# Mutating a nanobody against a Flavobacteriia DUF493 protein

The target, a DUF493 domain-containing protein from Flavobacteriia: MSEENKNQEQKTEEFYIKLKEELNKVEEFPKDFTYKFILPTDNQKIAELKKVFDGARAQFQNRESKNGKYTSITAVIYALDADQVIHYYKKAGEIEGIIML

The starting nanobody (VHH): EVQLVESGGGLVQPGGSLTLSCAASGFTFSADYMAWYRQAPGKKRELVAGINKNGVTNYADSVKGRFTISRDNAKNSVYLQMNSLRAEDTAVYYCAAFIIDEEIDDFISYWGQGTLVTVSS

This is the structural model for those sequences.
């Protein structure tokens, strides 16, 4: 792993520690937590995103954009804590081209 | 009227660094997602890095570990720190902002005019 990769991973972890603190200030877990994602309309990428949530028993709603080029995916999980919310942000963010609203 | 204005592009040697800036104006609130895209000659525009209103980031695999996106909501600005630049990073870089339009269950996107980054090989 390159030095630059290690530095970015450290900054990413520091960010998620801060995000966890912020979530715990404003949310009362456990609760339903809603993610909204946008992907280019691509069945393989949409399936890949849904697989990220296999362990969470997520409820999904998909909707194509007006021109059909993008698909909006809403995922609702019953999140036990901020760590779980962050876990799925991290996993979803690995999908090429994903927009995480 | 929403405007996105990029700056910081230029010519740089391989291994070098650049910081791109994007000033956004005309929003009454923060965009739901701000991003940098790039387009090299003969290729499709690709997402390079994005950051949402909560500060969660994502990166293209090709730039992960080398590029860092950041956001300053007070200045309505987004930045891309590009390190360890390579010839394949040569492209026009576009700033983009995305806003959820819940009335139509869709989104609205705004794009800058682009700034050229050339990495000499």
């Amino acid at each position: 792993m390159s030095e630059e990769n290690k530095n970015q991973e450290q900054k990413t972890e520091e960010f998620y520690i801060k995000l966890k603190e912020e979530l715990n200030k404003v949310e009362e877990f456990p609760k339903d937590f809603t993610y909204k994602f946008i992907l280019p309309t691509d069945n393989q990428k949409i399936a890949e995103l849904k697989k990220v949530f296999d362990g969470a028993r997520a409820q999904f709603q998909n909707r194509e954009s007006k021109n059909g080029k993008y698909t909006s995916i809403t995922a609702v999980i019953y999140a036990l804590d901020a760590d779980q919310v962050i876990h799925y942000y991290k996993k979803a963010g690995e999908i090429e081209g994903i927009i995480m609203l | 009227e929403v405007q996105l204005v990029e700056s910081g592009g230029g010519l740089v040697q391989p291994g070098g660094s650049l910081t791109l800036s994007c000033a956004a104006s005309g929003f009454t609130f923060s965009a739901d997602y701000m991003a940098w895209y790039r387009q090299a000659p003969g290729k499709k525009r690709e997402l390079v890095a994005g950051i949402n209103k909560n500060g969660v980031t994502n990166y293209a695999d090709s730039v992960k570990g080398r590029f860092t996106i950041s956001r300053d909501n007070a200045k309505n600005s987004v930045y891309l720190q590009m390190n360890s630049l390579r010839a394949e990073d040569t492209a026009v870089y576009y700033c983009a902002a995305f806003i959820i339009d819940e009335e139509i269950d869709d989104f609205i996107s705004y794009w800058g005019q682009g700034t050229l980054v050339t990495v000499s090989s």

The site centred on the target's hydrophobic C-terminal tail, I98 to L101, whose backbone offered hydrogen bonds to CDR1 and CDR2. CDR2 also met a helical patch around target F15 and Y89, while CDR3 lay against strands carrying target K36, I38, R63 and Y70. Numbering is sequential along each chain and follows no antibody scheme.

Every structure and binding effect here came from computation, not from experiment. Each trial was built on the current lead, initially the starting nanobody, and compared with it.

## Around the target's tail and its flanks

Carrying N to Y at position 58, the binder was predicted to be much weaker than the current lead. Binder N58 had hydrogen-bonded to the backbone of target I98 and rested on M100. The variant had no reliable pose, so I can only infer that a bulky ring could not reproduce that close fit.

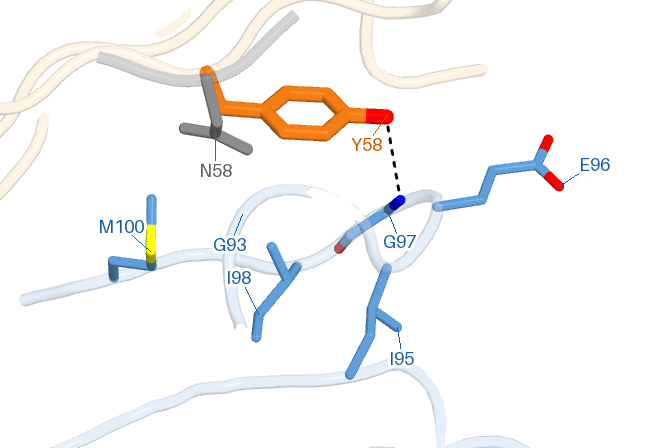
N to Y at position 58, with the old side chain gray, the new one orange, and target residues including G93, I98 and M100 blue. Only one of the repeated predictions is pictured each time, with dashes for its possible hydrogen bonds; only those that persist from model to model count as bonds in the text.

Once Y to E at position 33 and Y to F at position 59 were introduced, modelled binding became far weaker. Binder Y33 had bonded to the backbone of target I98 and covered I99 and L101, whereas binder Y59 only grazed target Q8. No dependable pose emerged. I suspect the charge beside the greasy tail, but neither mutation was tested alone.

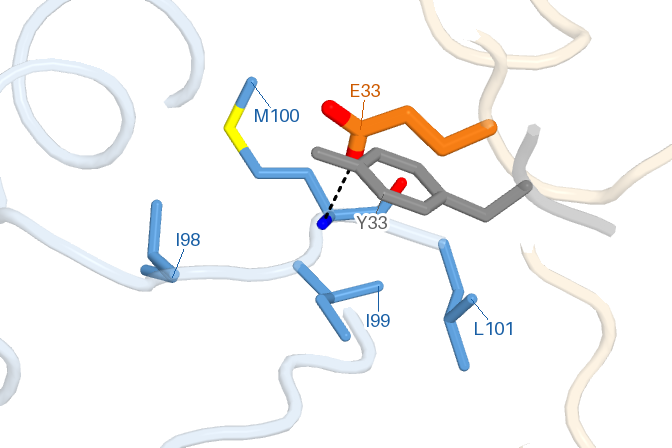
Y to E at position 33, beside target I98 to L101.

The way I see it, G to T at position 55 with V to F at position 56 was a non-event for predicted binding. Threonine, like glycine, only brushed target F15. The phenylalanine kept valine's contact with target Y89 and exchanged F15 for L19, possibly an even trade. Neither mutation was kept.

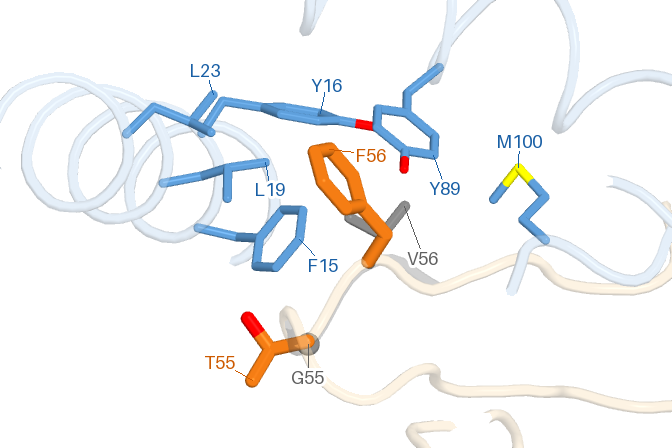
G to T at position 55 and V to F at position 56, near target F15, L19 and Y89.

With V to Y at position 56, the nanobody was expected to bind more weakly than the current lead. Valine had sat against target F15 and Y89, and the variant could not be placed with confidence. Since phenylalanine had been tolerated in the previous pair, the hydroxyl may have suited this largely nonpolar patch poorly.

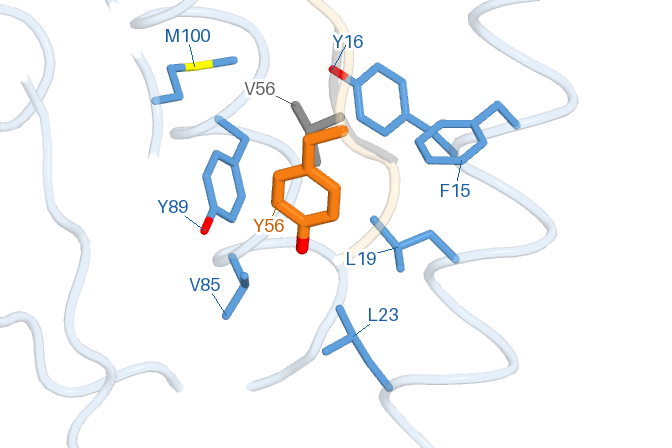
V to Y at position 56, among target F15, Y16, L19 and Y89.

Once N to D at position 52 went in, computed binding fell sharply. Binder N52 had hydrogen-bonded to the backbone of target M100 and touched L101. There was no trustworthy new pose, but aspartate cannot donate a side-chain hydrogen bond, and its charge may have been unwelcome near the target's C-terminus.

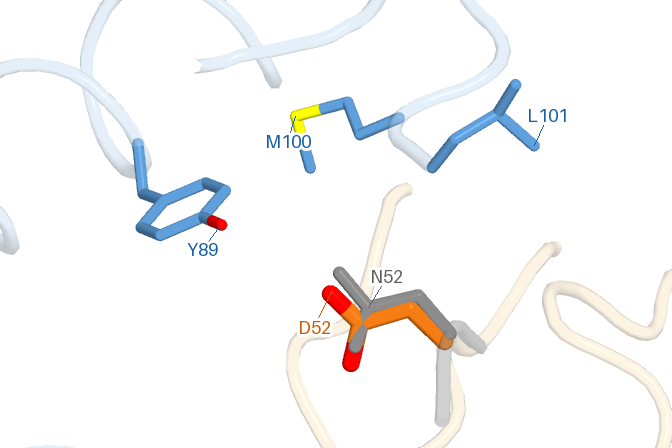
N to D at position 52, laid onto the earlier design's pose beside target Y89, M100 and L101.

I read D to E at position 106 as a large predicted loss. This CDR3 aspartate had only skimmed target S65 and K66, and the glutamate variant had no convincing pose. Such faint contacts do not explain why an extra methylene cost so much.

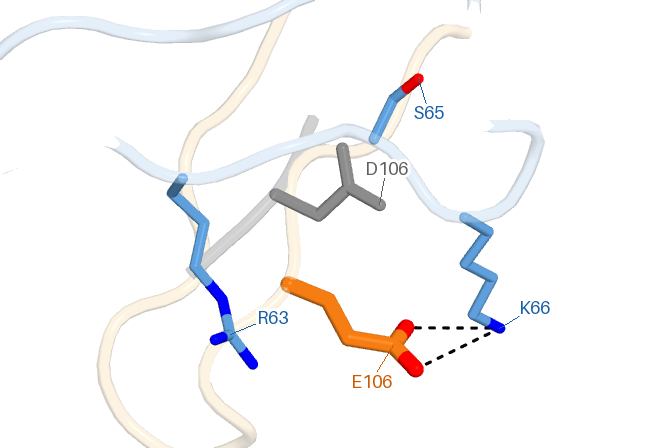
D to E at position 106, near target R63, S65 and K66.

Carrying N to W at position 52, the binder was modelled as far weaker than the current lead. Its placement was uncertain, but a large indole plausibly could not fit where the small amide had met target M100 and L101.

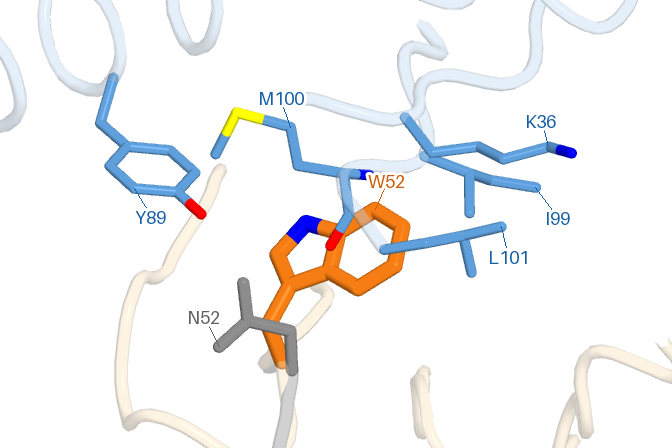
N to W at position 52, overlaid on the earlier design's pose with target K36, Y89, M100 and L101.

Once Y to M at position 33 was introduced, predicted binding weakened. Methionine is hydrophobic enough for target I99 and L101, but has no hydroxyl to replace tyrosine's bond to the I98 backbone. That is a possible reason, though there was no reliable pose to check it against.

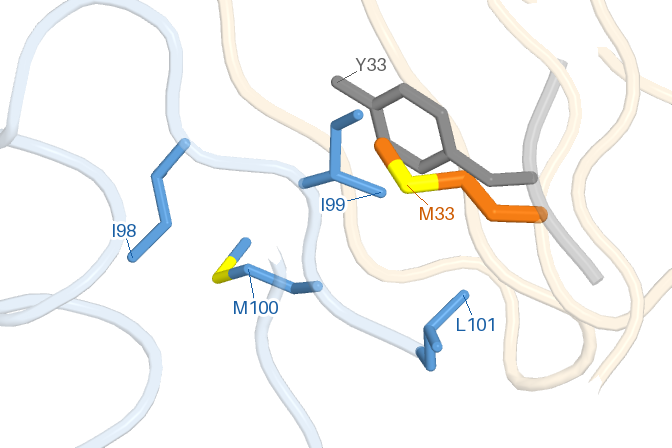
Y to M at position 33, alongside target I98 to L101.

As I see it, Y to S at position 33 was a large gain for predicted binding, and the variant became the current lead. Serine bonded to the backbone of target M100 instead of I98 and still touched L101, while binder N52 lost its own bond to M100. Binder D32, L47 and V56 gained packing against target L101, I99 and M100, respectively. A shorter hydroxyl-bearing side chain may have let the tail settle closer.

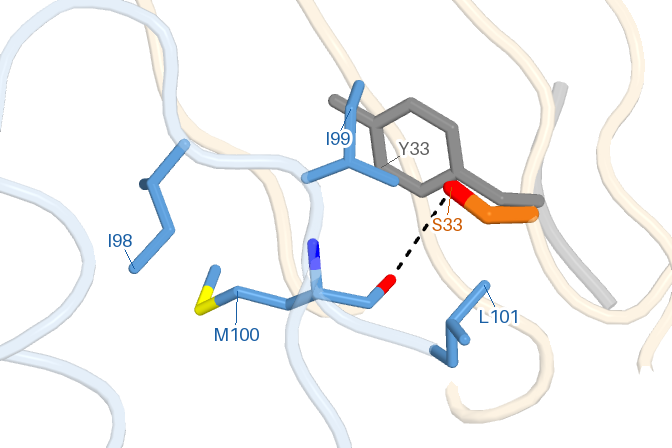
Y to S at position 33, with target I98, I99, M100 and L101.

With N to S at position 58, the binder was expected to be much weaker than the current lead. Serine kept the bond to the target I98 backbone but lost the packing that asparagine now had on G93 and M100. Elsewhere, some contacts appeared, and binder D105 stopped leaning on target R63. Apparently the hydrogen bond alone was not enough, and asparagine's size mattered too.

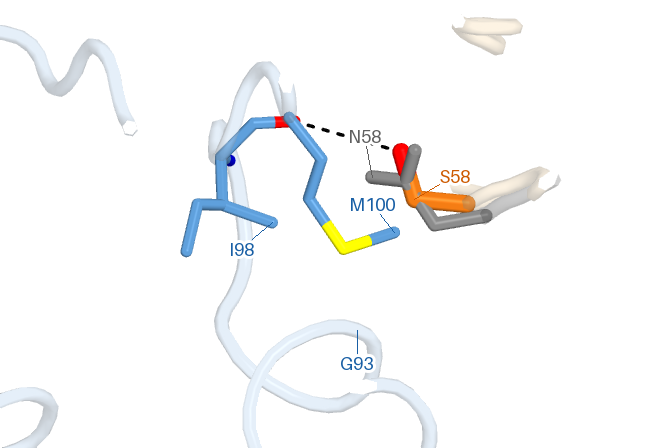
N to S at position 58, beside target G93, I98 and M100.

## The strand face and the helical patch

Once F to Y at position 107 was introduced, the modelled binder became tighter, and the mutation joined S33 in the current lead. The ring stayed on target I38 but exchanged Y70 for S72. A hydroxyl may suit that more polar neighbour, although no new hydrogen bond was seen.

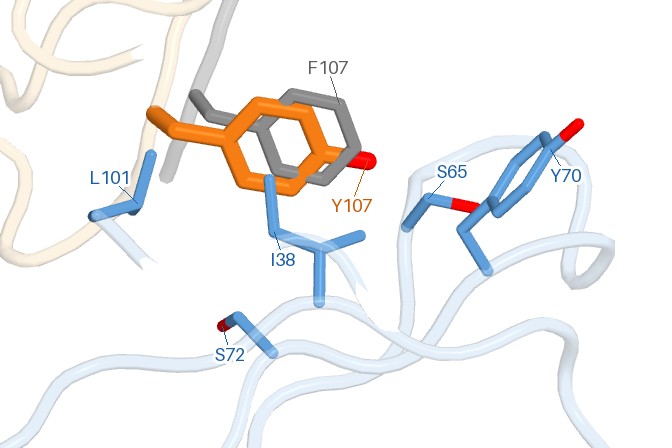
F to Y at position 107, near target I38, Y70 and S72.

To my eye, N to Y at position 54 made no real difference to computed binding, and it was not kept. A hydrogen bond to target Y89 gave way to packing on L19 and Y89, and the backbone of binder I104 gained a bond to target R63. The gains and the loss may have cancelled.

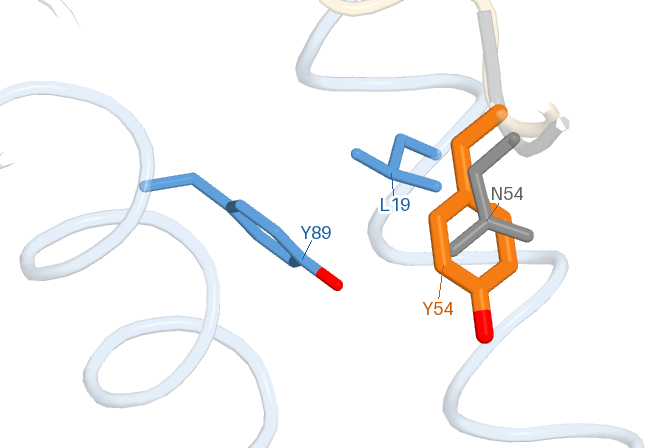
N to Y at position 54, with target L19 and Y89.

Carrying G to N at position 55, the binder was predicted to be weaker than the current lead. Asparagine pressed against target F15, which glycine had hardly reached, and the bond from binder I104 to target R63 appeared again. Added contacts do not explain a loss, but perhaps the loop preferred glycine's backbone freedom.

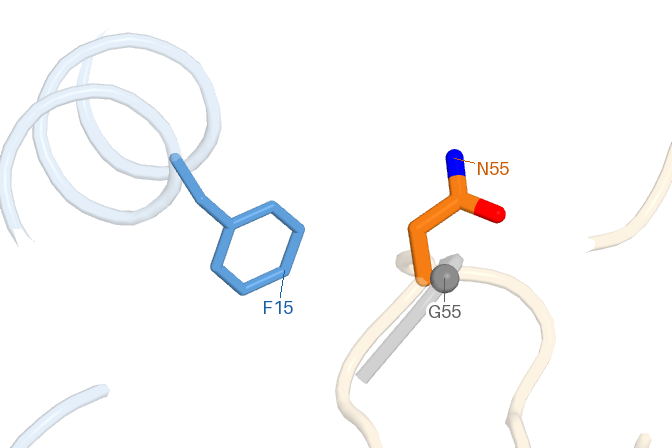
G to N at position 55, beside target F15.

Once N to F at position 54 and V to I at position 56 went in, predicted binding tightened, and both entered the current lead. Binder F54 gave up the hydrogen bond to target Y89 and nestled among target L19, L23, F33 and Y89. Binder I56 kept target F15 and Y89, added Y16 and L19, and lost M100. Binder I104 again bonded to target R63. Fuller coverage of the hydrophobic patch probably helped, but neither mutation can be credited alone.

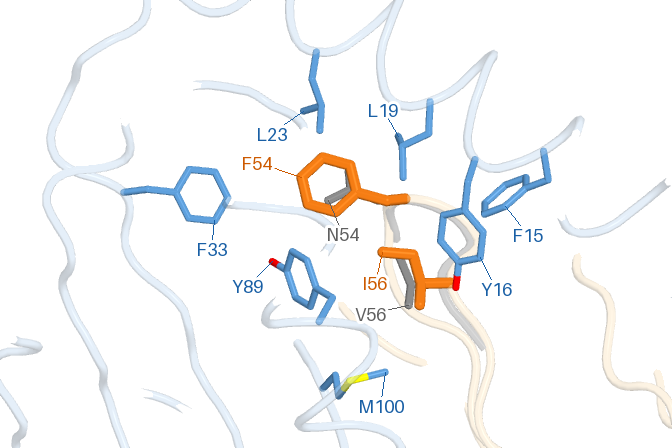
N to F at position 54 and V to I at position 56, among target F15, Y16, L19, L23, F33 and Y89.

## Other positions around the CDR loops

The way I see it, I to Y at position 104 was a non-event for modelled binding, so isoleucine stayed. Both residues bonded to target R63 through their own backbone, which may be why the side chain mattered little.

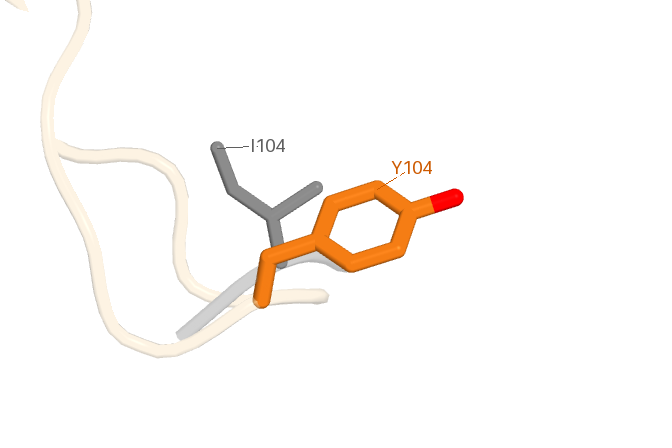
I to Y at position 104, with no target residue close enough to draw.

Carrying D to A at position 32 and I to E at position 99, the binder was predicted to be about level with the current lead, which stood. Alanine lost the contact with target L101, binder position 99 had no lasting contact either way, and binder I56 picked up target M100. Both mutated positions seemed peripheral.

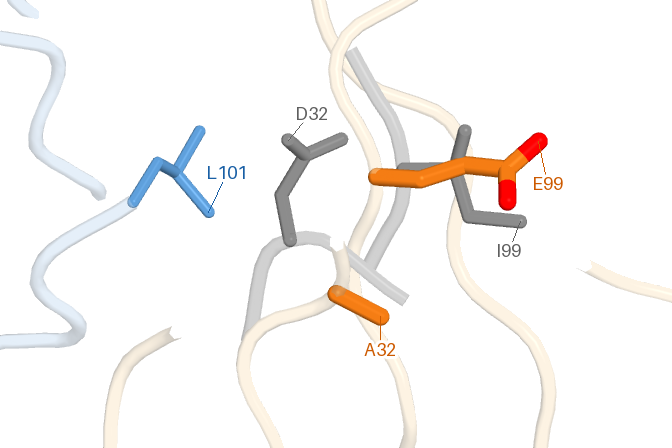
D to A at position 32 and I to E at position 99, with target L101.

Once G to I at position 55 was introduced, computed binding became weaker. Like asparagine, isoleucine leaned on target F15 where glycine had only grazed it, suggesting crowding or loop strain. Threonine had hardly touched F15, and its partner mutation could have masked any cost.

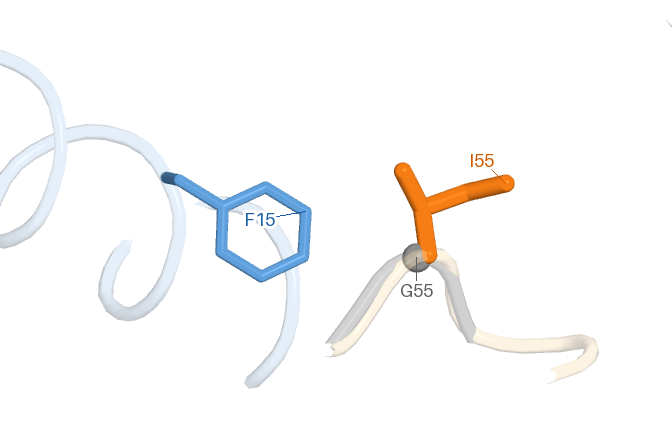
G to I at position 55, next to target F15.

## What this target wants from a binder

The best design of the series combined Y to S at position 33, N to F at position 54, V to I at position 56 and F to Y at position 107. It had a confidently modelled interface and was predicted to bind far better than the start.

Its sequence: EVQLVESGGGLVQPGGSLTLSCAASGFTFSADSMAWYRQAPGKKRELVAGINKFGITNYADSVKGRFTISRDNAKNSVYLQMNSLRAEDTAVYYCAAFIIDEEIDDYISYWGQGTLVTVSS

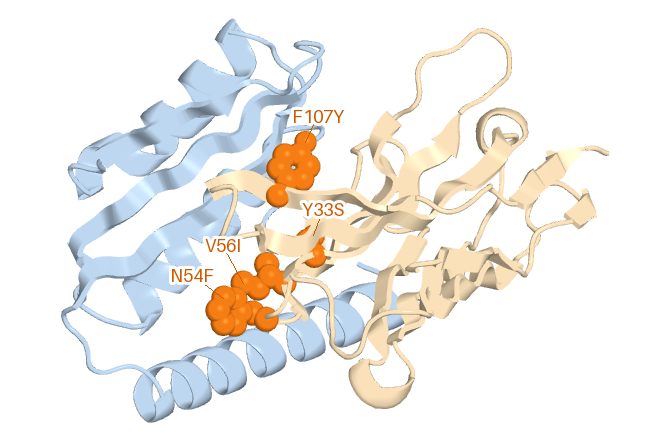
The whole final complex, with the target pale blue, the binder pale orange, and side chains that differ from the start as orange spheres.

Along the target's tail, the predictions favored compact polar side chains that bond to its backbone, namely binder S33 and N58, with binder Y37, L47, F98 and I100 covering the tail's hydrophobic side chains. At the helical patch they favored the nonpolar binder pair F54 and I56, with glycine between them. On the strand face they favored binder Y107 against target I38 and S72, while binder D105 and D106 formed salt bridges with target R63 in the final model.

The predictions argued against resizing binder N58, lengthening D106, or placing tyrosine at 56, methionine at 33, or asparagine or isoleucine at 55. Glutamate at 33 was suspect, though only tested in a pair. Aspartate and tryptophan at 52 were strongly disfavored, but both were tried only while binder Y33 was still present.